Designing a nanobody against Pxo1-15

An arginine reaches out from a strand of Pxo1-15, a Paenibacillus protein, offering a binder both a positive charge and hydrogen bonds. The same site includes a hydrophobic patch and an asparagine. Every structure and binding outcome here is a model's prediction, with nothing measured.

Target: MWKTMKEKAAASPSKNSGDNIISQRSGGSATVREVFSVPKGGGHVKLCLKNHSDHPVKVSLTHIDSNKLYIESLVIAPHDTVTWNSNDQGFSDGLRSGDYILHWRGGDYKVDGETWGVAGSKPETSK

Starting nanobody: QVQLVESGGGLVQPGRSLRLSCAASGYTDGGGYFAWYRQAPGKQRELVASISESGTPKYADSVKGRFTISRDNGKNTVYLQMNSLKPEDTAVYYCNVVGSKYWGQGTQVTVSS

Predicted complex (target, then binder):
Amino acid sequence: MWKTMKEKAAASPSKNSGDNIISQRSGGSATVREVFSVPKGGGHVKLCLKNHSDHPVKVSLTHIDSNKLYIESLVIAPHDTVTWNSNDQGFSDGLRSGDYILHWRGGDYKVDGETWGVAGSKPETSK
Amino acid sequence: QVQLVESGGGLVQPGRSLRLSCAASGYTDGGGYFAWYRQAPGKQRELVASISESGTPKYADSVKGRFTISRDNGKNTVYLQMNSLKPEDTAVYYCNVVGSKYWGQGTQVTVSS
């Protein structure tokens, strides 16, 4: 999964055609907010979310322009990886374009998370 | 639980100004992105402006250059200065913390010639 996601990201040919690669390392605080963009026509999203910490973490995903919550609460066990894709969640037409907040909450402990993802124009992008 | 109280709306003539205020309480995450949204009758709620934790604003194209979003440093109070108001700006204006599913009652802005 993780290696496959990195391989697909490395092979992505164009940023201007509606595809976007998401690669973030998130930490340093018990609450971390990261922003990424979904381009117009690039709403087929797949995220691989890895928790590098020794403690569970909660993740949410919100579209800023609409305040729509696409991930309400996703718990990631210590040292675990979770895959989220928009098609499996019923967003077959893709997510709306614009900026999104990926919000990591570690409770009493610092977040140590990593995100690999893609936002693309084709449903295969989120596989 | 987050509570949001909007104020400062009213009835004004085109070309006039209004300043909206938003007080957020019950918000315990520290910081956060705040935004103003508006909803005209029969239309979906739409973004007007947002402001990041560090104070960086973003505006909808329809209000760029006329509206200014701001926030108090370290406080949960957000403002929207609305200049050169047009009839198309008529709506109920809502503020929110991005990610919150709870909404206040909003404040009515009516721009009528």

Numbering is sequential along each chain, with no antibody scheme. The arginine, target Arg33, initially meets binder Tyr27, Asp29 and Gly30 in CDR1 and Glu53 in CDR2. Binder Tyr33 and Val98 cover the patch around target Ile64 and Ile101, while the CDR3 backbone hydrogen-bonds to target Asn67. Each round modifies the template, meaning the best design so far.

Round 1 is Y27N/G31K, and its predicted affinity is about the same as the template's. Binder Asn27 loses the tyrosine's hydrogen bond to target Arg33, and Lys31 only grazes that arginine, as the glycine does. The bond looks dispensable, but the template stays.

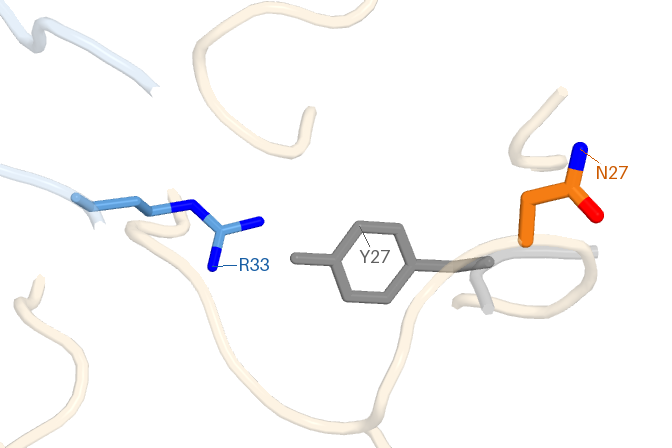
Y27N beside target Arg33, with the old side chain gray, the new one orange and the target blue. Dashes in these pictures mark polar contacts in a single prediction; the discussion ignores those that don't recur across predictions.

For Y27E/V98H, the model expects binding to fall sharply. Binder Tyr27 normally bonds to target Arg33, and Val98 nestles against target Thr62, Ile64 and Ile101, but this variant cannot be placed reliably. A larger, polar histidine may suit that patch poorly, though either swap could contribute.

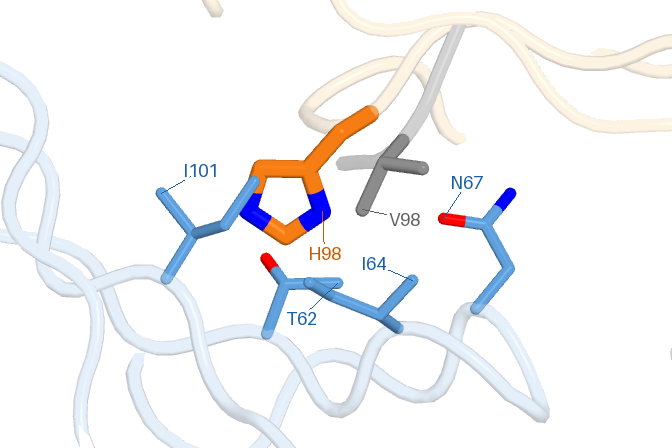
V98H overlaid on the template pose, with target Thr62, Ile64, Asn67 and Ile101.

Under D29E/Y33F, predicted affinity hardly moves, and neither swap is kept. Binder Asp29 pairs with target Arg33 and leans on His103; the longer glutamate pairs with target Arg105 and makes a backbone hydrogen bond to Arg33. Binder Phe33 still covers target Ile64 and Ile101 but leaves Val35. One salt bridge may simply replace another.

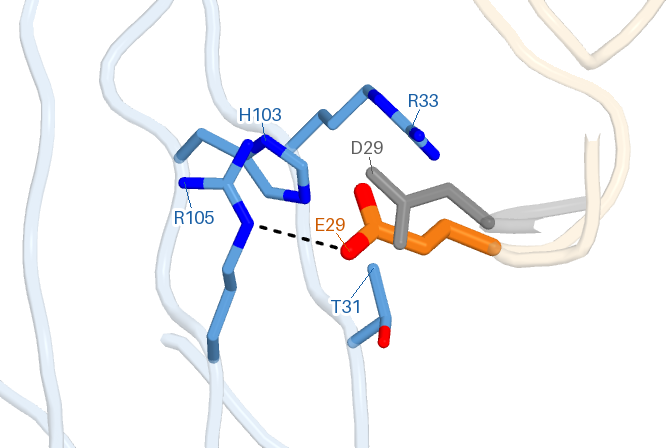
D29E with target Thr31, Arg33, His103 and Arg105.

The N96H/V97S variant's computed affinity is far below the template's. Both original residues only brush target Asn67, and no dependable pose emerges, so the contacts don't explain it. These binder positions may support the shape of CDR3.

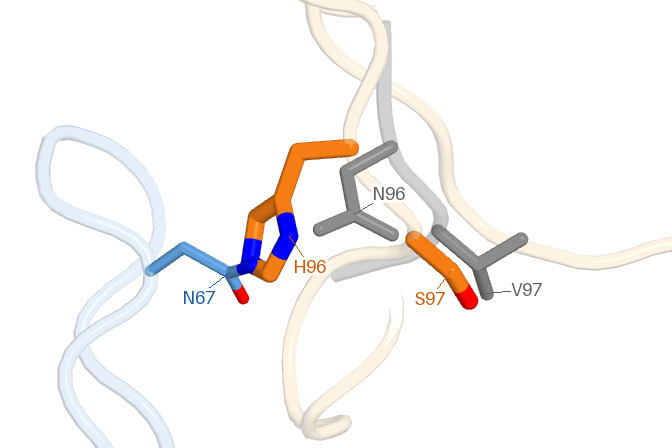
N96H/V97S overlaid on the template pose, near target Asn67.

For K58Y/V98L, binding is expected to drop steeply, with no convincing complex. Tyrosine cannot reproduce binder Lys58's salt bridge to target Asp99, and leucine may be too long for the spot where valine meets target Thr62, Ile64 and Ile101. The two effects cannot be separated.

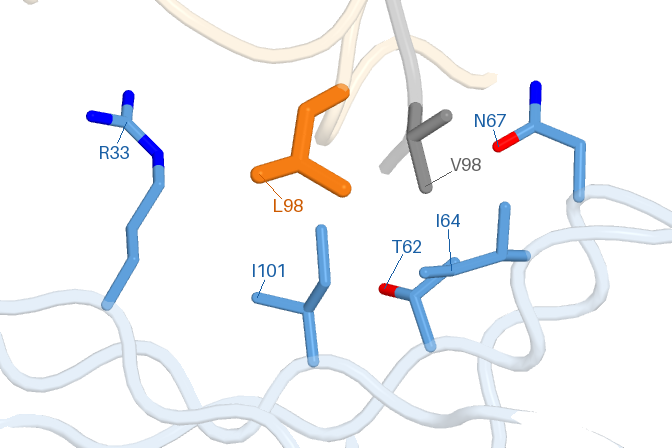
V98L on the template pose, with target residues including Thr62, Ile64 and Ile101.

Under G32Y/V98S, modelled affinity moves far downward, and the binder's placement becomes uncertain. Serine offers less nonpolar surface than valine to the target's isoleucines. Binder Gly32 barely reaches target Arg33, but a bulky ring there could disturb CDR1.

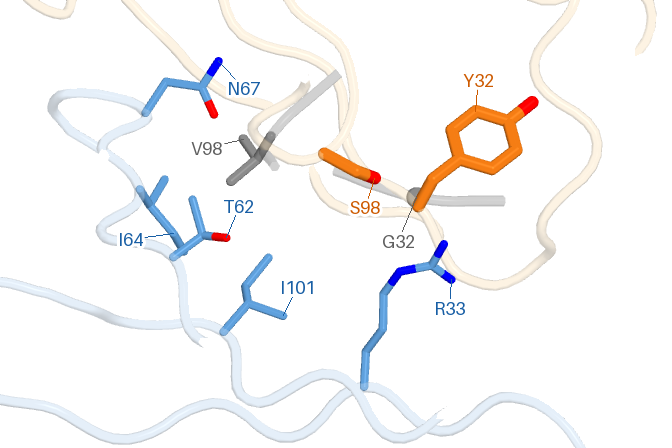
G32Y/V98S on the template pose, with target Arg33, Thr62, Ile64, Asn67 and Ile101.

With D29W/N96S, predicted affinity is much lower than the template's, and there is no trustworthy pose. Tryptophan removes the charge that binder Asp29 offers target Arg33 and adds bulk near target His103. Binder Asn96, despite scarcely touching target Asn67, has now changed in two heavy losses, so it may share the blame.

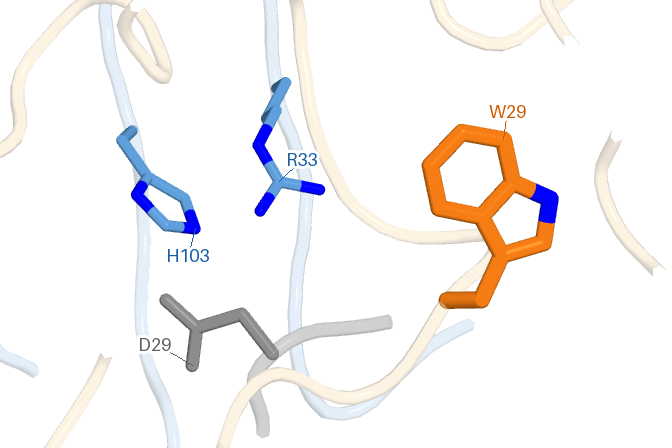
D29W overlaid on the template pose, beside target Arg33 and His103.

For G31N/G32P, the model expects binding to rise, and this becomes the template. Binder Asn31 turns a glancing contact with target Arg33 into a backbone hydrogen bond, while Pro32 stays peripheral and binder Tyr33 loses touch with target Val35. Replacing two flexible glycines may help hold the loop in a binding shape.

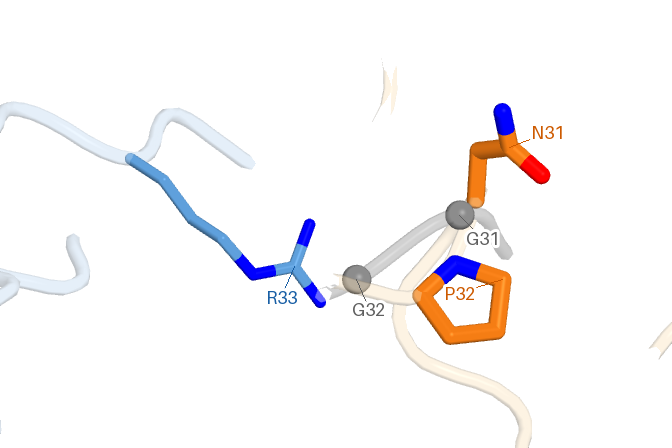
G31N/G32P beside target Arg33.

Under Y27D/S100N, predicted affinity moves upward, and both swaps are carried forward. Binder Asp27 gives up the tyrosine's bond to target Arg33, but neighbouring Thr28 gains a backbone hydrogen bond to it. Binder Asn100 keeps serine's backbone bond to target Asn67. Elsewhere, binder Tyr33 regains target Val35, and binder Asp29 loses a salt bridge that the previous template makes to target Arg105. The benefit seems indirect, since neither new side chain adds a steady contact.

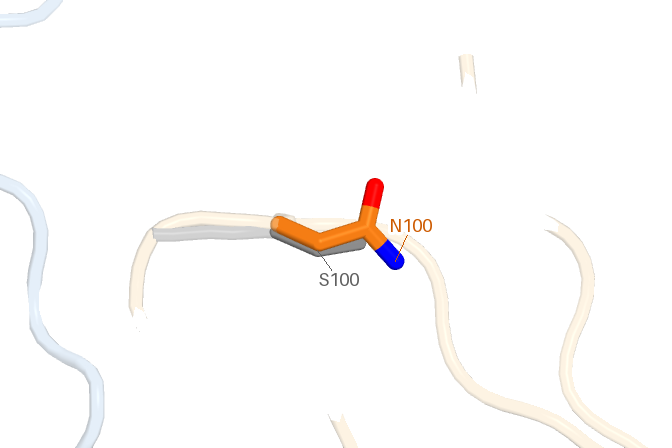
S100N, with no target residue close enough to draw.

The Y33F/K58H variant's expected affinity is far lower than the template's, with no reliable placement. In the template, binder Tyr33 covers target Val35, Ile64 and Ile101, while binder Lys58 now only skims target Asp99. Phenylalanine is tolerated in round 3, which casts suspicion on the histidine, but the altered CDR1 could also have made the tyrosine more important.

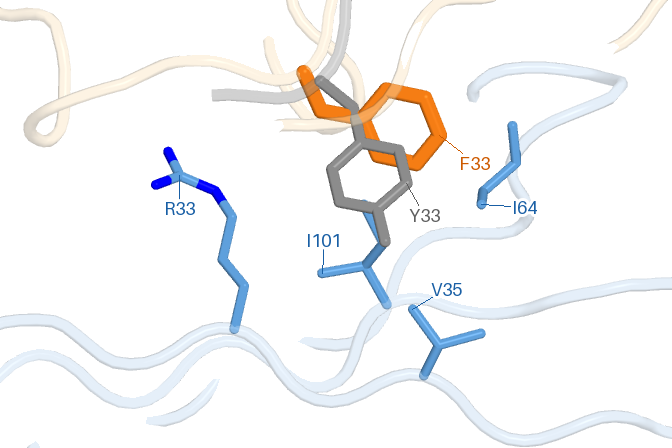
Y33F on the template pose, with target Arg33, Val35, Ile64 and Ile101.

For D29E/G99S, the model expects binding to fall. Binder Glu29 gains a salt bridge to target Arg105 but loses aspartate's backbone bond to Thr31 and its contact with His103. Binder Ser99 keeps the backbone bond to target Asn67 and adds a hydrogen bond to Thr62. The new polar contacts apparently fail to make up for a poorer fit in one loop or both.

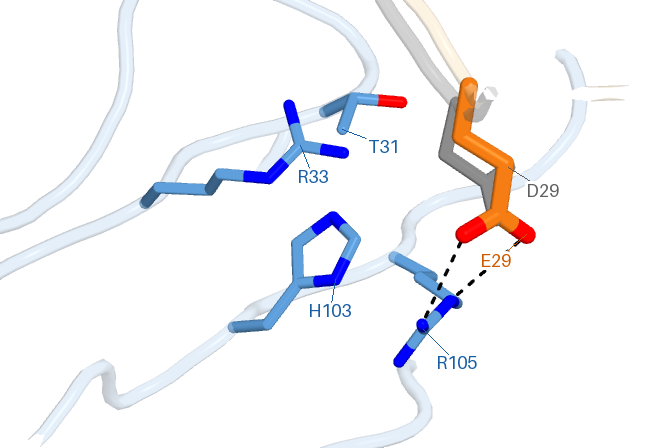
D29E among target Thr31, Arg33, His103 and Arg105.

Under T28V/N100W, computed affinity stays roughly level, and the template is unchanged. Binder positions 28 and 100 keep their bonds to target Arg33 and Asn67 respectively, and binder Asp29 picks up a salt bridge to target Arg105. Both retained bonds involve backbone, which probably explains why such different side chains are accepted.

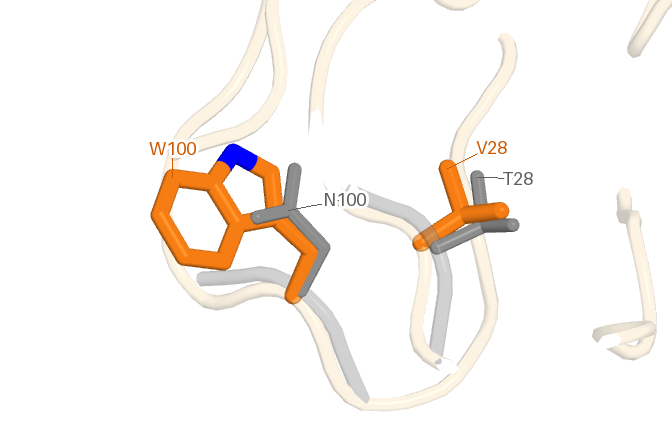
T28V/N100W, with no target residue near enough to show.

D27Y/P32G restores two starting residues, and its predicted affinity about matches that of the template, which stays. Binder Tyr27 bonds to target Arg33 again and binder Glu53 regains its salt bridge there, while position 32 remains marginal. In exchange, binder Thr28 loses its bond to that arginine and binder Tyr33 leaves target Val35. This suggests that binder Asn31, Asn100 or both can sustain the earlier gains.

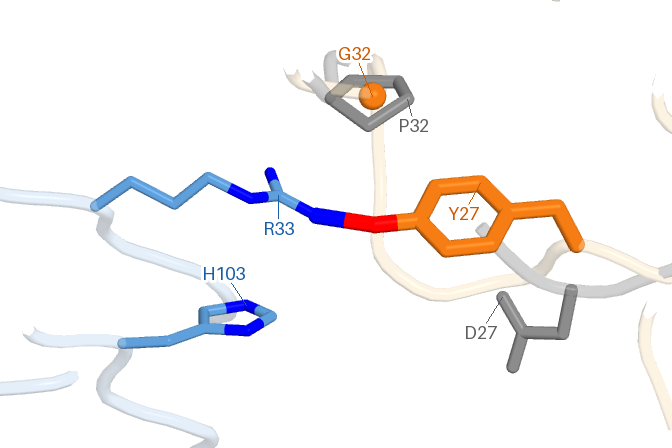
D27Y/P32G with target Arg33 and His103.

For D29Q/G99R, modelled binding falls a long way, leaving no credible pose. Binder Asp29 normally lies against target Thr31, Arg33, His103 and Arg105, and binder Gly99 bonds through backbone to target Asn67. Removing an acid and adding a large cation plausibly suits this arginine-bearing surface badly, and crowding may contribute.

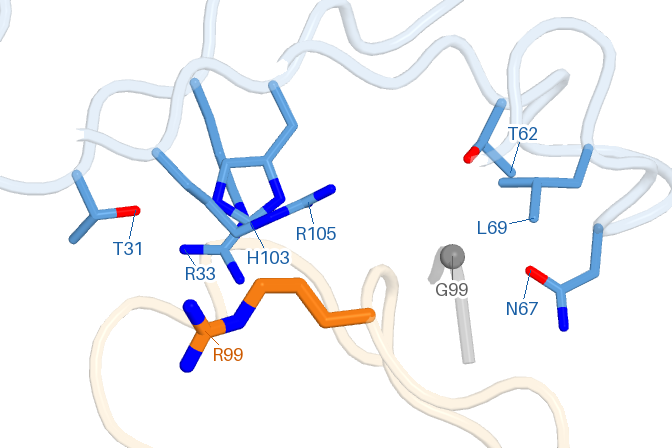
G99R on the template pose, with target residues including Thr62, Asn67 and Leu69.

Under V98S/N100L, predicted affinity moves steeply downward, and the model cannot settle on a complex. Binder position 100 keeps its backbone bond to target Asn67 with serine, asparagine or tryptophan, so leucine is the weaker suspect. Losing valine's fit against target Thr62, Ile64 and Ile101 is the likelier cause.

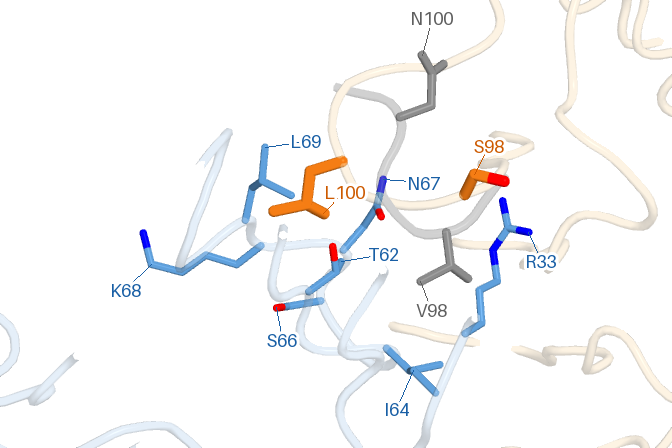
V98S/N100L on the template pose, with target residues including Thr62, Ile64 and Asn67.

The G30T/P32V variant's computed affinity is far below the template's. Binder Gly30 only grazes target Thr31 and Arg33; threonine makes no steady contact, and position 32 stays marginal. Their neighbours change more: binder Thr28 and Asp29 both lose backbone bonds to target Arg33, and Asp29 leaves target His103, despite gaining a salt bridge to the arginine. The branched side chains may bend CDR1 out of alignment.

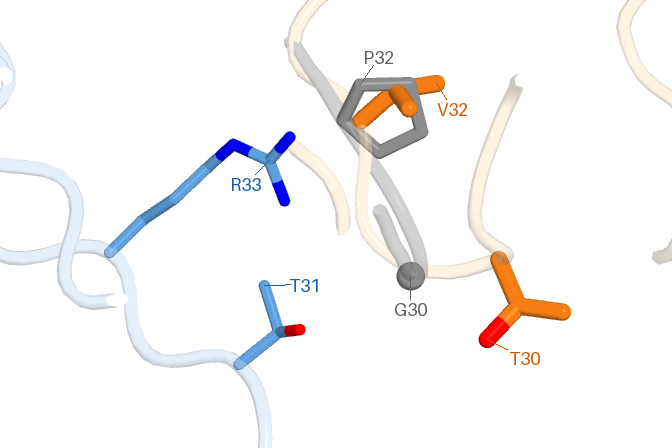
G30T/P32V beside target Thr31 and Arg33.

The best design overall comes from round 9 and carries Y27D/G31N/G32P/S100N. It is predicted to bind far better than the start, with moderate confidence in the modelled interface.

Final nanobody: QVQLVESGGGLVQPGRSLRLSCAASGDTDGNPYFAWYRQAPGKQRELVASISESGTPKYADSVKGRFTISRDNGKNTVYLQMNSLKPEDTAVYYCNVVGNKYWGQGTQVTVSS

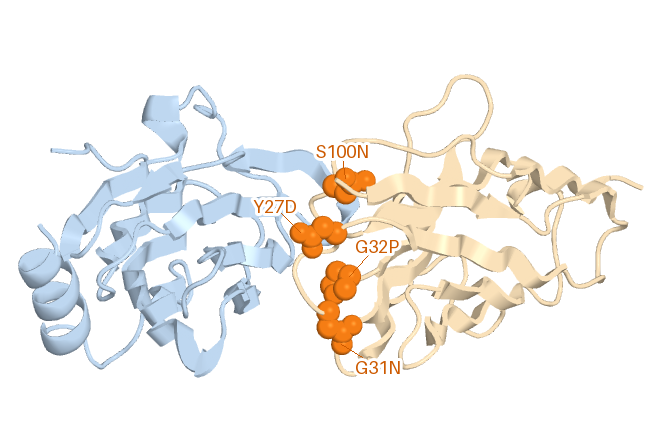
The final complex, target pale blue and binder pale orange, with side chains that differ from the start as orange spheres.

The predictions favor a CDR1 shaped for backbone hydrogen bonds to target Arg33, made by binder positions 28, 29 and 31. That means keeping Gly30 and Asn31, with an acid at 29, preferably aspartate, which also meets target Thr31, His103 and Arg105. Over target Ile64 and Ile101, they favor an aromatic ring at binder position 33, most safely tyrosine, and a compact hydrophobic valine at 98. Every variant replacing that valine fares far worse, though each carries a second swap.

Around target Asn67, the favored binder keeps Gly99 and the backbone bond from position 100, whose side chain can vary, as can those at 27 and 28. Binder Tyr37, Leu47 and Trp103 cover the target stretch from Ile64 to Asn67, and binder Lys101 pairs with target Glu72, although no swap tests these four. The predictions argue against disturbing binder Asn96, Val97 or Lys58, adding bulk at 30 or 99, and accepting an extra salt bridge at the expense of backbone fit.